# A nanobody against the sigma factor SigZ

The target is SigZ of Cesiribacter andamanensis, or possibly one domain of it. Sigma factors direct bacterial RNA polymerase to promoters.

Target sequence: MPPEQRLAVCLAEMLQLLPEGDRLPLQWADLEGLPQEEVARRLNMSLSGAKSRIQRARIKLRQQLEECCTVALDSGGKITDYYPKKGC

Starting nanobody: QVQLQESGGGLVQAGGSLRLSCAASGITSRLNTMAWYRQTPGKQRERIAIISSFGKTNYVDSVKGRFTISRDDAKNTMYLQMNSLIPEDTAVYYCNLLDYSRPGGPEFWGRGTQVTVSS

Predicted structure:
Amino acid sequence: MPPEQRLAVCLAEMLQLLPEGDRLPLQWADLEGLPQEEVARRLNMSLSGAKSRIQRARIKLRQQLEECCTVALDSGGKITDYYPKKGC
Amino acid sequence: QVQLQESGGGLVQAGGSLRLSCAASGITSRLNTMAWYRQTPGKQRERIAIISSFGKTNYVDSVKGRFTISRDDAKNTMYLQMNSLIPEDTAVYYCNLLDYSRPGGPEFWGRGTQVTVSS
């Protein structure tokens, strides 16, 4: 499997591991590209509430990726490679 | 065609334990996520535990510390060990598999197994 496809599979699995209250807002906003107003409508909450929910979900996803994925950086901080951790 | 078959349900007294099994057949890729859902009458199906293709797990709060999801890829079987059962755990339990070998990969469901926890 190509490395880019393996990274995409890892991301999809990490997203699925999130609780539904975090997963659905993130999936709608970032993967499906729905406007945040539509996400707010689906969640039956204010626009500012939906924006906050999406932001917290992004933080949780990033934390989970950091626990399961090792990235290689060059001297300038640019990502040069990606290594999925065994067992994650 | 992937098929999922649950087993291990039944009647158990509160405080007791059950171990559910989900046997999968027709799997062509190990790039999948498996999960347990449960449903009580009048409510929507709830995902209670999930396990990734790499073995990482997550649980809803109501079952954390009491339920353990696991998988044996050599046997293509997923398990749910349910300890310290309470009457609120009474439900039909469904096995779920989501295939990630391709984007938008298919999702599969078992027929369900009844778990009844008596007080």
């Amino acid at each position: 499997m190509p490395p880019e496809q393996r990274l995409a599979v890892c991301l999809a699995e990490m997203l699925q591991l999130l609780p539904e209250g975090d997963r659905l807002p993130l999936q709608w906003a970032d993967l499906e590209g729905l406007p945040q107003e539509e996400v707010a409508r689906r969640l039956n909450m204010s626009l500012s509430g939906a924006k906050s929910r999406i932001q917290r979900a992004r933080i949780k996803l990033r934390q989970q990726l950091e626990e399961c994925c090792t990235v290689a950086l060059d001297s300038g901080g640019k990502i040069t490679d990606y290594y999925p951790k065994k067992g994650c | 065609q992937v098929q999922l078959q649950e087993s291990g349900g039944g009647l158990v007294q509160a405080g007791g334990s059950l171990r559910l099994s989900c046997a999968a057949s027709g799997i062509t890729s190990r790039l999948n996520t498996m999960a347990w859902y449960r449903q009580t009458p009048g409510k929507q199906r709830e995902r209670i535990a999930i396990i990734s293709s790499f073995g990482k797990t997550n649980y809803v709060d109501s079952v954390k510390g009491r339920f353990t999801i696991s998988r044996d890829d050599a046997k293509n079987t997923m398990y749910l060990q349910m300890n310290s059962l309470i009457p609120e755990d009474t439900a039909v339990y469904y096995c779920n598999l989501l295939d990630y070998s391709r984007p938008g990969g298919p999702e599969f469901w078992g027929r369900g197994t009844q778990v009844t926890v008596s007080s």

The site centres on a largely helical stretch of the target, Ala12 to Leu18, together with Cys68 and the terminal Cys88. The nanobody meets it mainly through its CDR2 and CDR3 loops and framework Arg47. Numbering is sequential along each chain and follows no antibody scheme. Nothing here is measured: all structures and effects on binding are computed predictions.

Each mutant is made from, and compared with, the working design, meaning the best so far.

## Thr33→Asn

Thr33, in the binder's CDR1, only grazes target Glu13. With asparagine there, predicted binding is reduced. The mutant has no reliable modelled pose, so contacts cannot explain the loss.

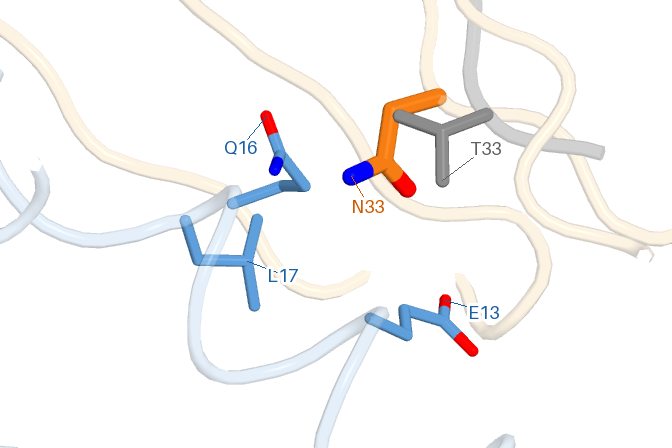
Thr33→Asn near target Glu13, Gln16 and Leu17, with the old side chain gray, the new one orange and target residues blue. These views use one predicted model apiece and draw its polar contacts as dashes; some don't hold up in repeat predictions, and the text doesn't count them.

## Phe54→Val

Valine replaces a CDR2 ring that rests against target Cys88. The replacement is predicted to weaken binding. Valine's placement is uncertain; its branching close to the backbone may suit this loop poorly.

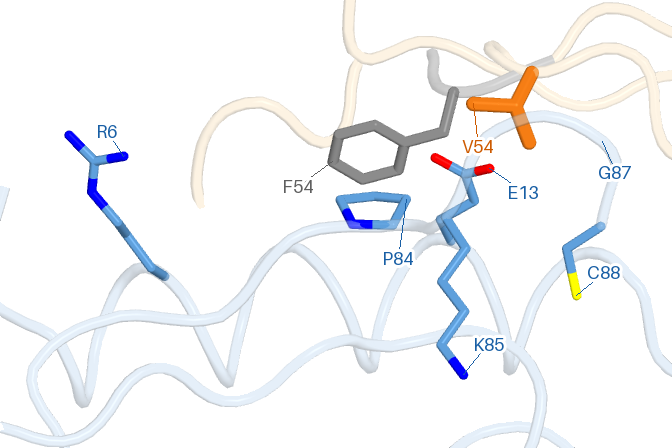
Phe54→Val near target Glu13, Gly87 and Cys88.

## Gly55→Ser and Lys56→Thr

In CDR2, Gly55 brushes target Cys88, while Lys56 lies against target Leu17, Cys68 and Cys88. When they become serine and threonine, respectively, predicted binding is reduced. No dependable complex emerges. Lost glycine flexibility or lost lysine reach could be responsible, but the two cannot be separated.

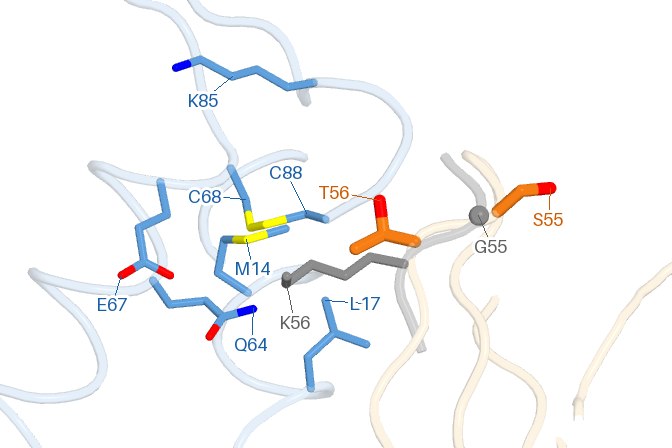
Gly55→Ser and Lys56→Thr with target Leu17, Glu67, Cys68 and Cys88.

## Phe54→Ile

The binder's ring beside target Cys88 now gives way to isoleucine. Predicted binding is reduced, and the pose is uncertain. Isoleucine shares valine's β-branching, which suggests that shape matters here beyond hydrophobicity alone.

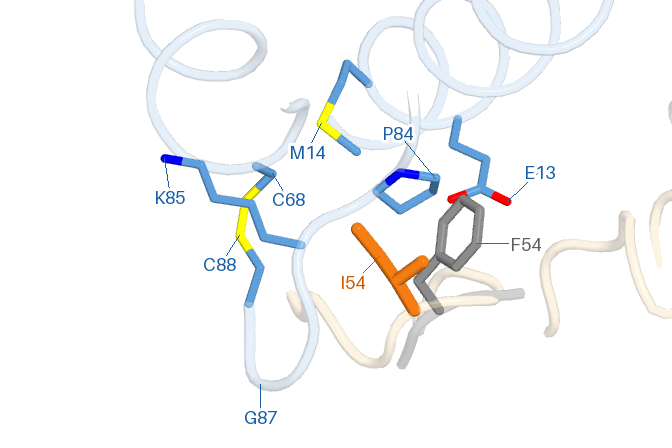
Phe54→Ile among target Met14, Cys68 and Cys88.

## Phe54→Val and Leu98→Val

Valines replace both binder Phe54, against target Cys88, and CDR3 Leu98, against target Gln16. Predicted binding is essentially unchanged, so the starting sequence remains the working design.

Val54 only skims target Glu13, and Val98 target Gln16. Framework Tyr37 and Arg47 gain hydrogen bonds to target Glu20, while binder Leu31 leaves target Met1 and binder Ser53 loses its backbone bond to target Glu13. Since Val54 alone is unfavorable, Val98 appears to compensate, perhaps by letting the nanobody settle differently.

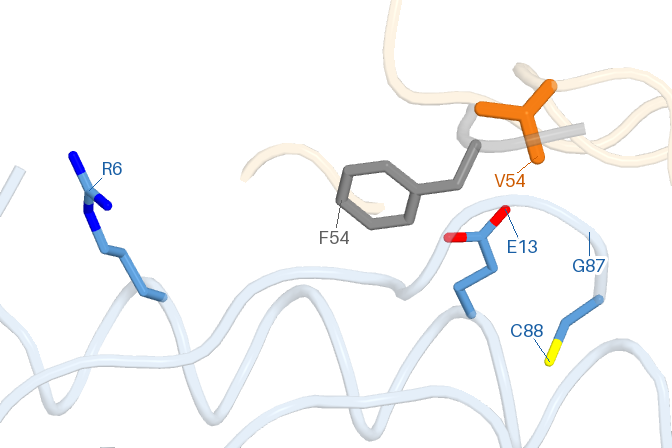
Phe54→Val with target Arg6, Glu13, Gly87 and Cys88.

## Thr33→Arg and Ser53→Asn

Both binder positions face target Glu13: Thr33 touches it lightly, and Ser53 hydrogen-bonds to it through backbone and side chain. Together the replacements are predicted to weaken binding. Without a trustworthy pose, crowding by arginine and loss of the serine hydroxyl both remain plausible causes.

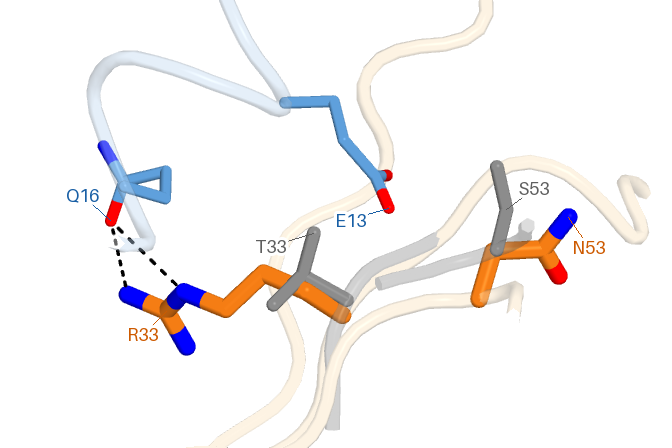
Thr33→Arg and Ser53→Asn beside target Glu13 and Gln16.

## Ser52→Asn

Ser52 of CDR2 sits against target Glu13 and Leu17. Asparagine reduces predicted binding and leaves the complex poorly defined. The larger amide may not fit so close to the helix.

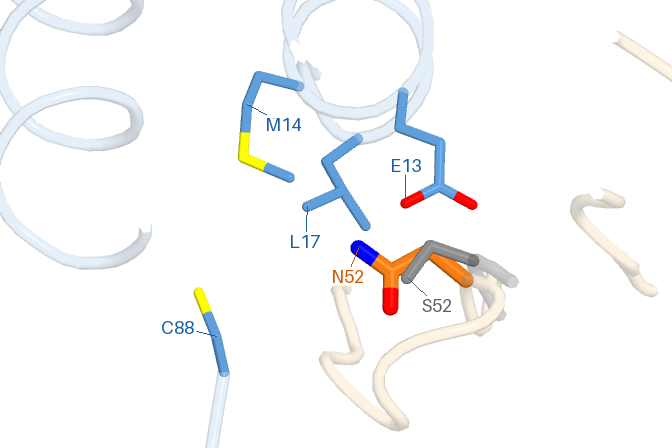
Ser52→Asn near target Glu13, Met14, Leu17 and Cys88.

## Asn58→Leu

Leucine replaces a CDR2 amide that hydrogen-bonds to the backbone of target Leu17. Predicted binding stays about the same, and the mutant is set aside.

Leu58 lies against target Leu17 and Leu18. Binder Arg47 and Lys56 gain hydrogen bonds to target Gln16 and the Cys88 backbone, respectively, while binder Leu31 loses target Met1. The gains seem to balance the losses.

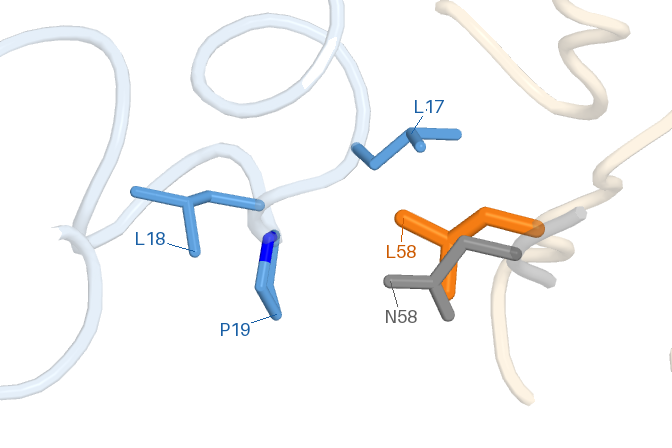
Asn58→Leu alongside target Leu17, Leu18 and Pro19.

## Thr33→Lys

Lysine brings a positive charge to binder position 33, where threonine just reaches target Glu13. It is predicted to weaken binding. No clear pose results, but a nearby carboxylate is apparently not enough to make a long cation welcome.

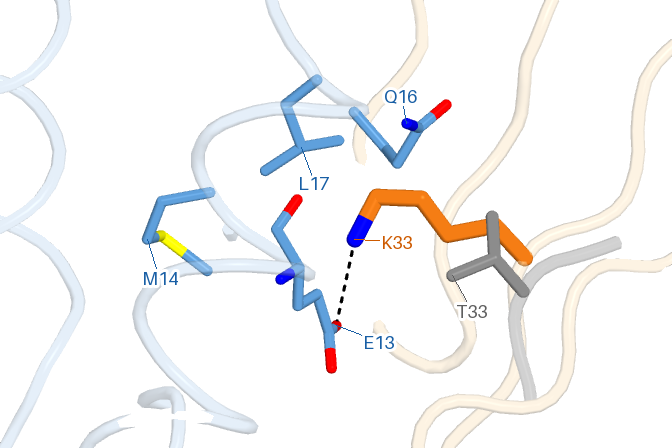
Thr33→Lys near target Glu13, Gln16 and Leu17.

## Tyr100→Phe

This replacement removes the hydroxyl from a CDR3 ring lying on target Ala12, Glu13 and Gln16. Predicted binding is improved, and the mutant becomes the working design.

Phe100 keeps the same partners. Binder Thr33 now packs against target Glu13, and binder Arg47 adds a hydrogen bond to the backbone of target Leu17. The ring probably supplies the useful contact, whereas the hydroxyl may cost more to strip of water than it repays.

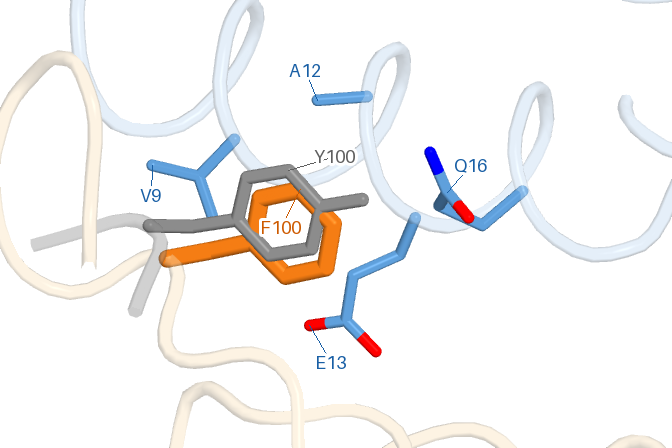
Tyr100→Phe with target Val9, Ala12, Glu13 and Gln16.

## Ser52→Arg

In the new working design, binder Ser52 rests on target Leu17. Arginine is predicted to weaken binding sharply. The mutant cannot be placed reliably; its bulk likely outweighs any attraction to target Glu13.

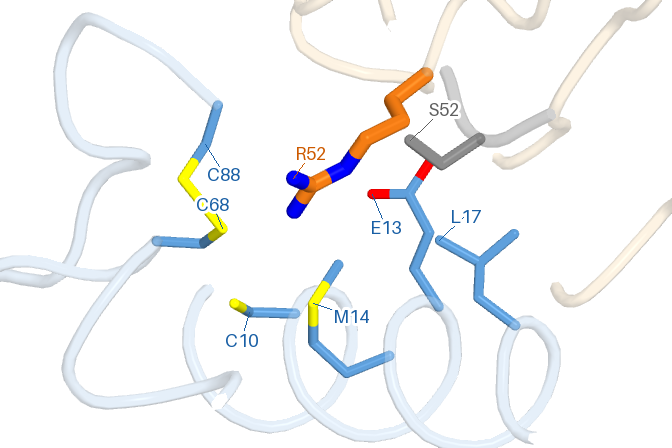
Ser52→Arg among target Glu13, Met14, Leu17 and Cys88.

## Phe54→Gly and Leu98→Val

Binder Phe54 now contacts target Met14, Cys68 and Cys88, and binder Leu98 still meets target Gln16. Trimming them to glycine and valine is predicted to strengthen binding, and both replacements join Phe100 in the working design.

Gly54 only brushes target Gly87 and Cys88, and Val98 scarcely reaches target Gln16. Binder Ser52 gains a hydrogen bond to the backbone of target Cys88, and binder Arg47 leans on target Glu20. Binder Leu31 loses target Met1, and binder Lys56 loses a salt bridge to target Glu67. Less bulk may let neighboring residues seat better, though neither replacement can take the credit alone.

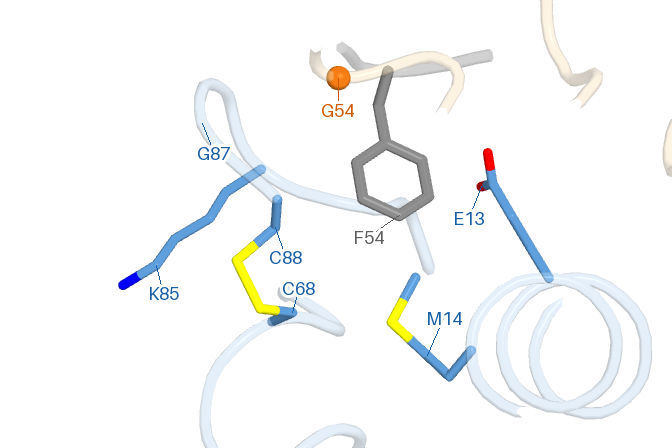
Phe54→Gly with target Met14, Cys68, Gly87 and Cys88.

## Ser52→Ala

Alanine removes the hydroxyl of binder Ser52, a residue that touches target Leu17 and bonds to the backbone of target Cys88. Predicted binding is effectively unchanged, and serine stays. Ala52 keeps the packing without the hydrogen bond, suggesting that small size matters more than that bond.

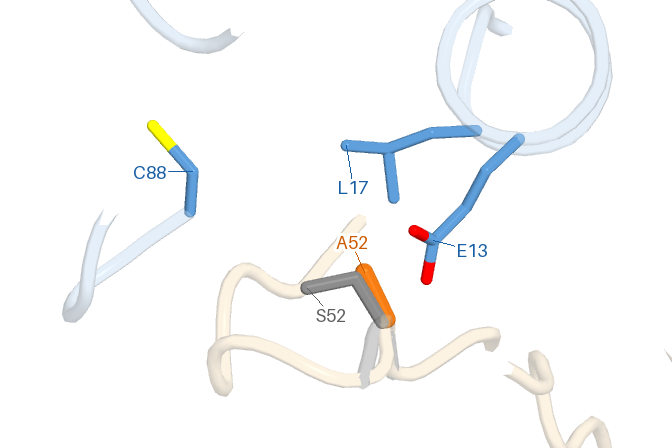
Ser52→Ala beside target Glu13, Leu17 and Cys88.

## Ser52→Tyr

An aromatic ring replaces the same binder serine, next to target Leu17 and Cys88. Predicted binding is greatly reduced, with no credible pose. Crowding is the simplest inference, since alanine is tolerated, asparagine is unfavorable, and arginine and tyrosine are much more so.

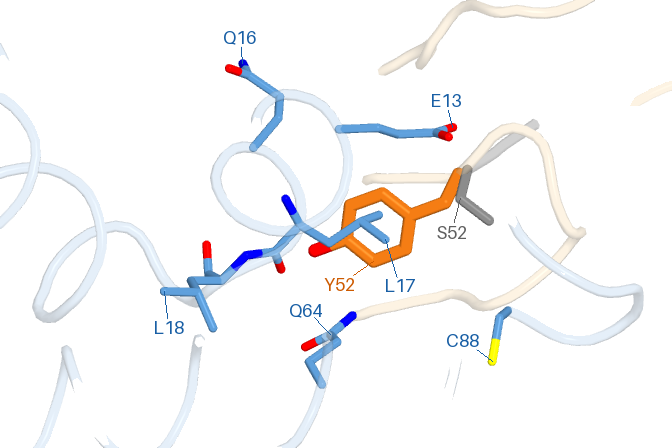
Ser52→Tyr laid onto the earlier design's pose, near target Glu13, Leu17 and Cys88.

## Gly105→Tyr

Gly105 of CDR3 has no steady contact with the target. Tyrosine improves predicted binding and is carried forward.

The new ring lies on target Ala12, while binder Tyr37 and the backbone of binder Arg47 gain hydrogen bonds to target Glu20. Alanine's small methyl group leaves room for a ring to approach the helix, so the gain probably comes from extending the interface.

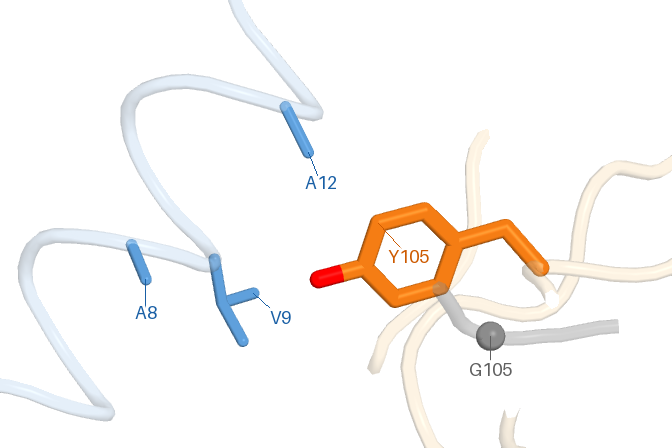
Gly105→Tyr with target Ala8, Val9 and Ala12.

## Ile50→Thr

Ile50 of CDR2 packs against target Gln16 and Leu17. The smaller, polar threonine is predicted to weaken binding severely.

Thr50 hardly reaches either partner. Binder Thr33 loses its packing on target Glu13, and binder Tyr37 and Arg47 lose hydrogen bonds to target Glu20 and the Leu17 backbone, respectively. Arg47 gains a bond to target Gln16 and a salt bridge to target Glu20, and binder Tyr105 reaches target Val9. These additions apparently cannot replace central hydrophobic packing.

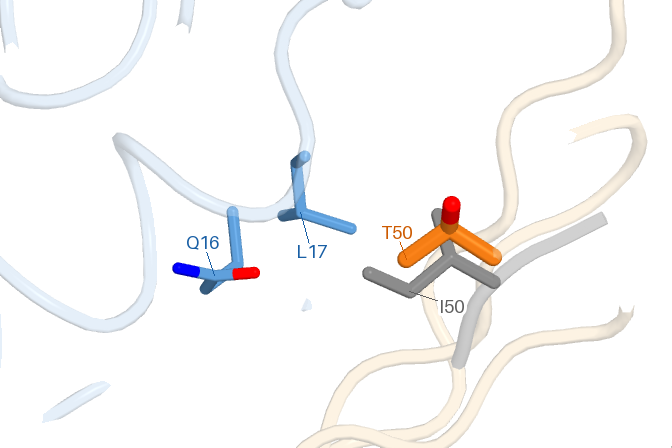
Ile50→Thr beside target Gln16 and Leu17.

## Asn32→Tyr

Asn32 of CDR1 makes glancing contact with target Glu13. Tyrosine leaves predicted binding about the same and is not kept. It touches Glu13 just as lightly, although binder Tyr105 gains contact with target Val9. The added ring seems to lie mostly outside the interface.

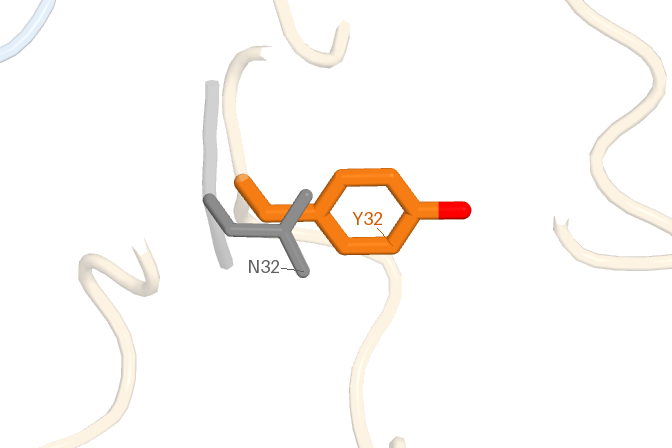
Asn32→Tyr, with no target residue close enough to be drawn.

## The final design

The best design combines Phe54→Gly, Leu98→Val, Tyr100→Phe and Gly105→Tyr. Its predicted binding is greatly improved over the start, and its interface is modelled with moderate confidence.

Final sequence: QVQLQESGGGLVQAGGSLRLSCAASGITSRLNTMAWYRQTPGKQRERIAIISSGGKTNYVDSVKGRFTISRDDAKNTMYLQMNSLIPEDTAVYYCNLVDFSRPGYPEFWGRGTQVTVSS

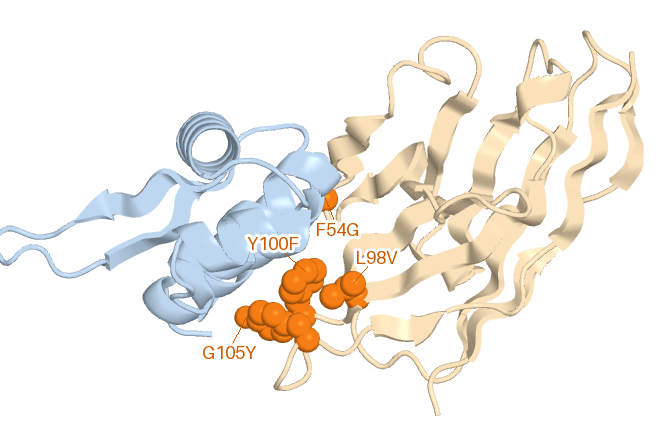
The final complex, with the target pale blue, the binder pale orange and side chains that differ from the start as orange spheres.

## What the predictions favor

The predictions favor nonpolar packing along the target helix: binder Ile50 on target Gln16 and Leu17, Phe100 on target Ala12, Glu13 and Gln16, and the Tyr105 ring on target Ala12.

Polar contacts surround this core, though most are not tested individually. Binder Ser53 bonds to target Glu13, framework Tyr37 and Arg47 to target Glu20, and Arg47 also to the target backbone from Gln16 to Leu18. Binder Lys56 lies across target Leu17, Cys68 and Cys88, and in the final model again pairs with target Glu67.

Elsewhere on the binder, the predictions prefer compact residues: serine or alanine at 52, threonine at 33, and glycine at 54 together with valine at 98. Position 58 tolerates leucine, and 32 tyrosine. The replacements to avoid are larger side chains at 52, threonine at 50, asparagine or lysine at 33, and valine or isoleucine at 54 as a lone change. The pairs Gly55→Ser with Lys56→Thr and Thr33→Arg with Ser53→Asn are also predicted to weaken binding.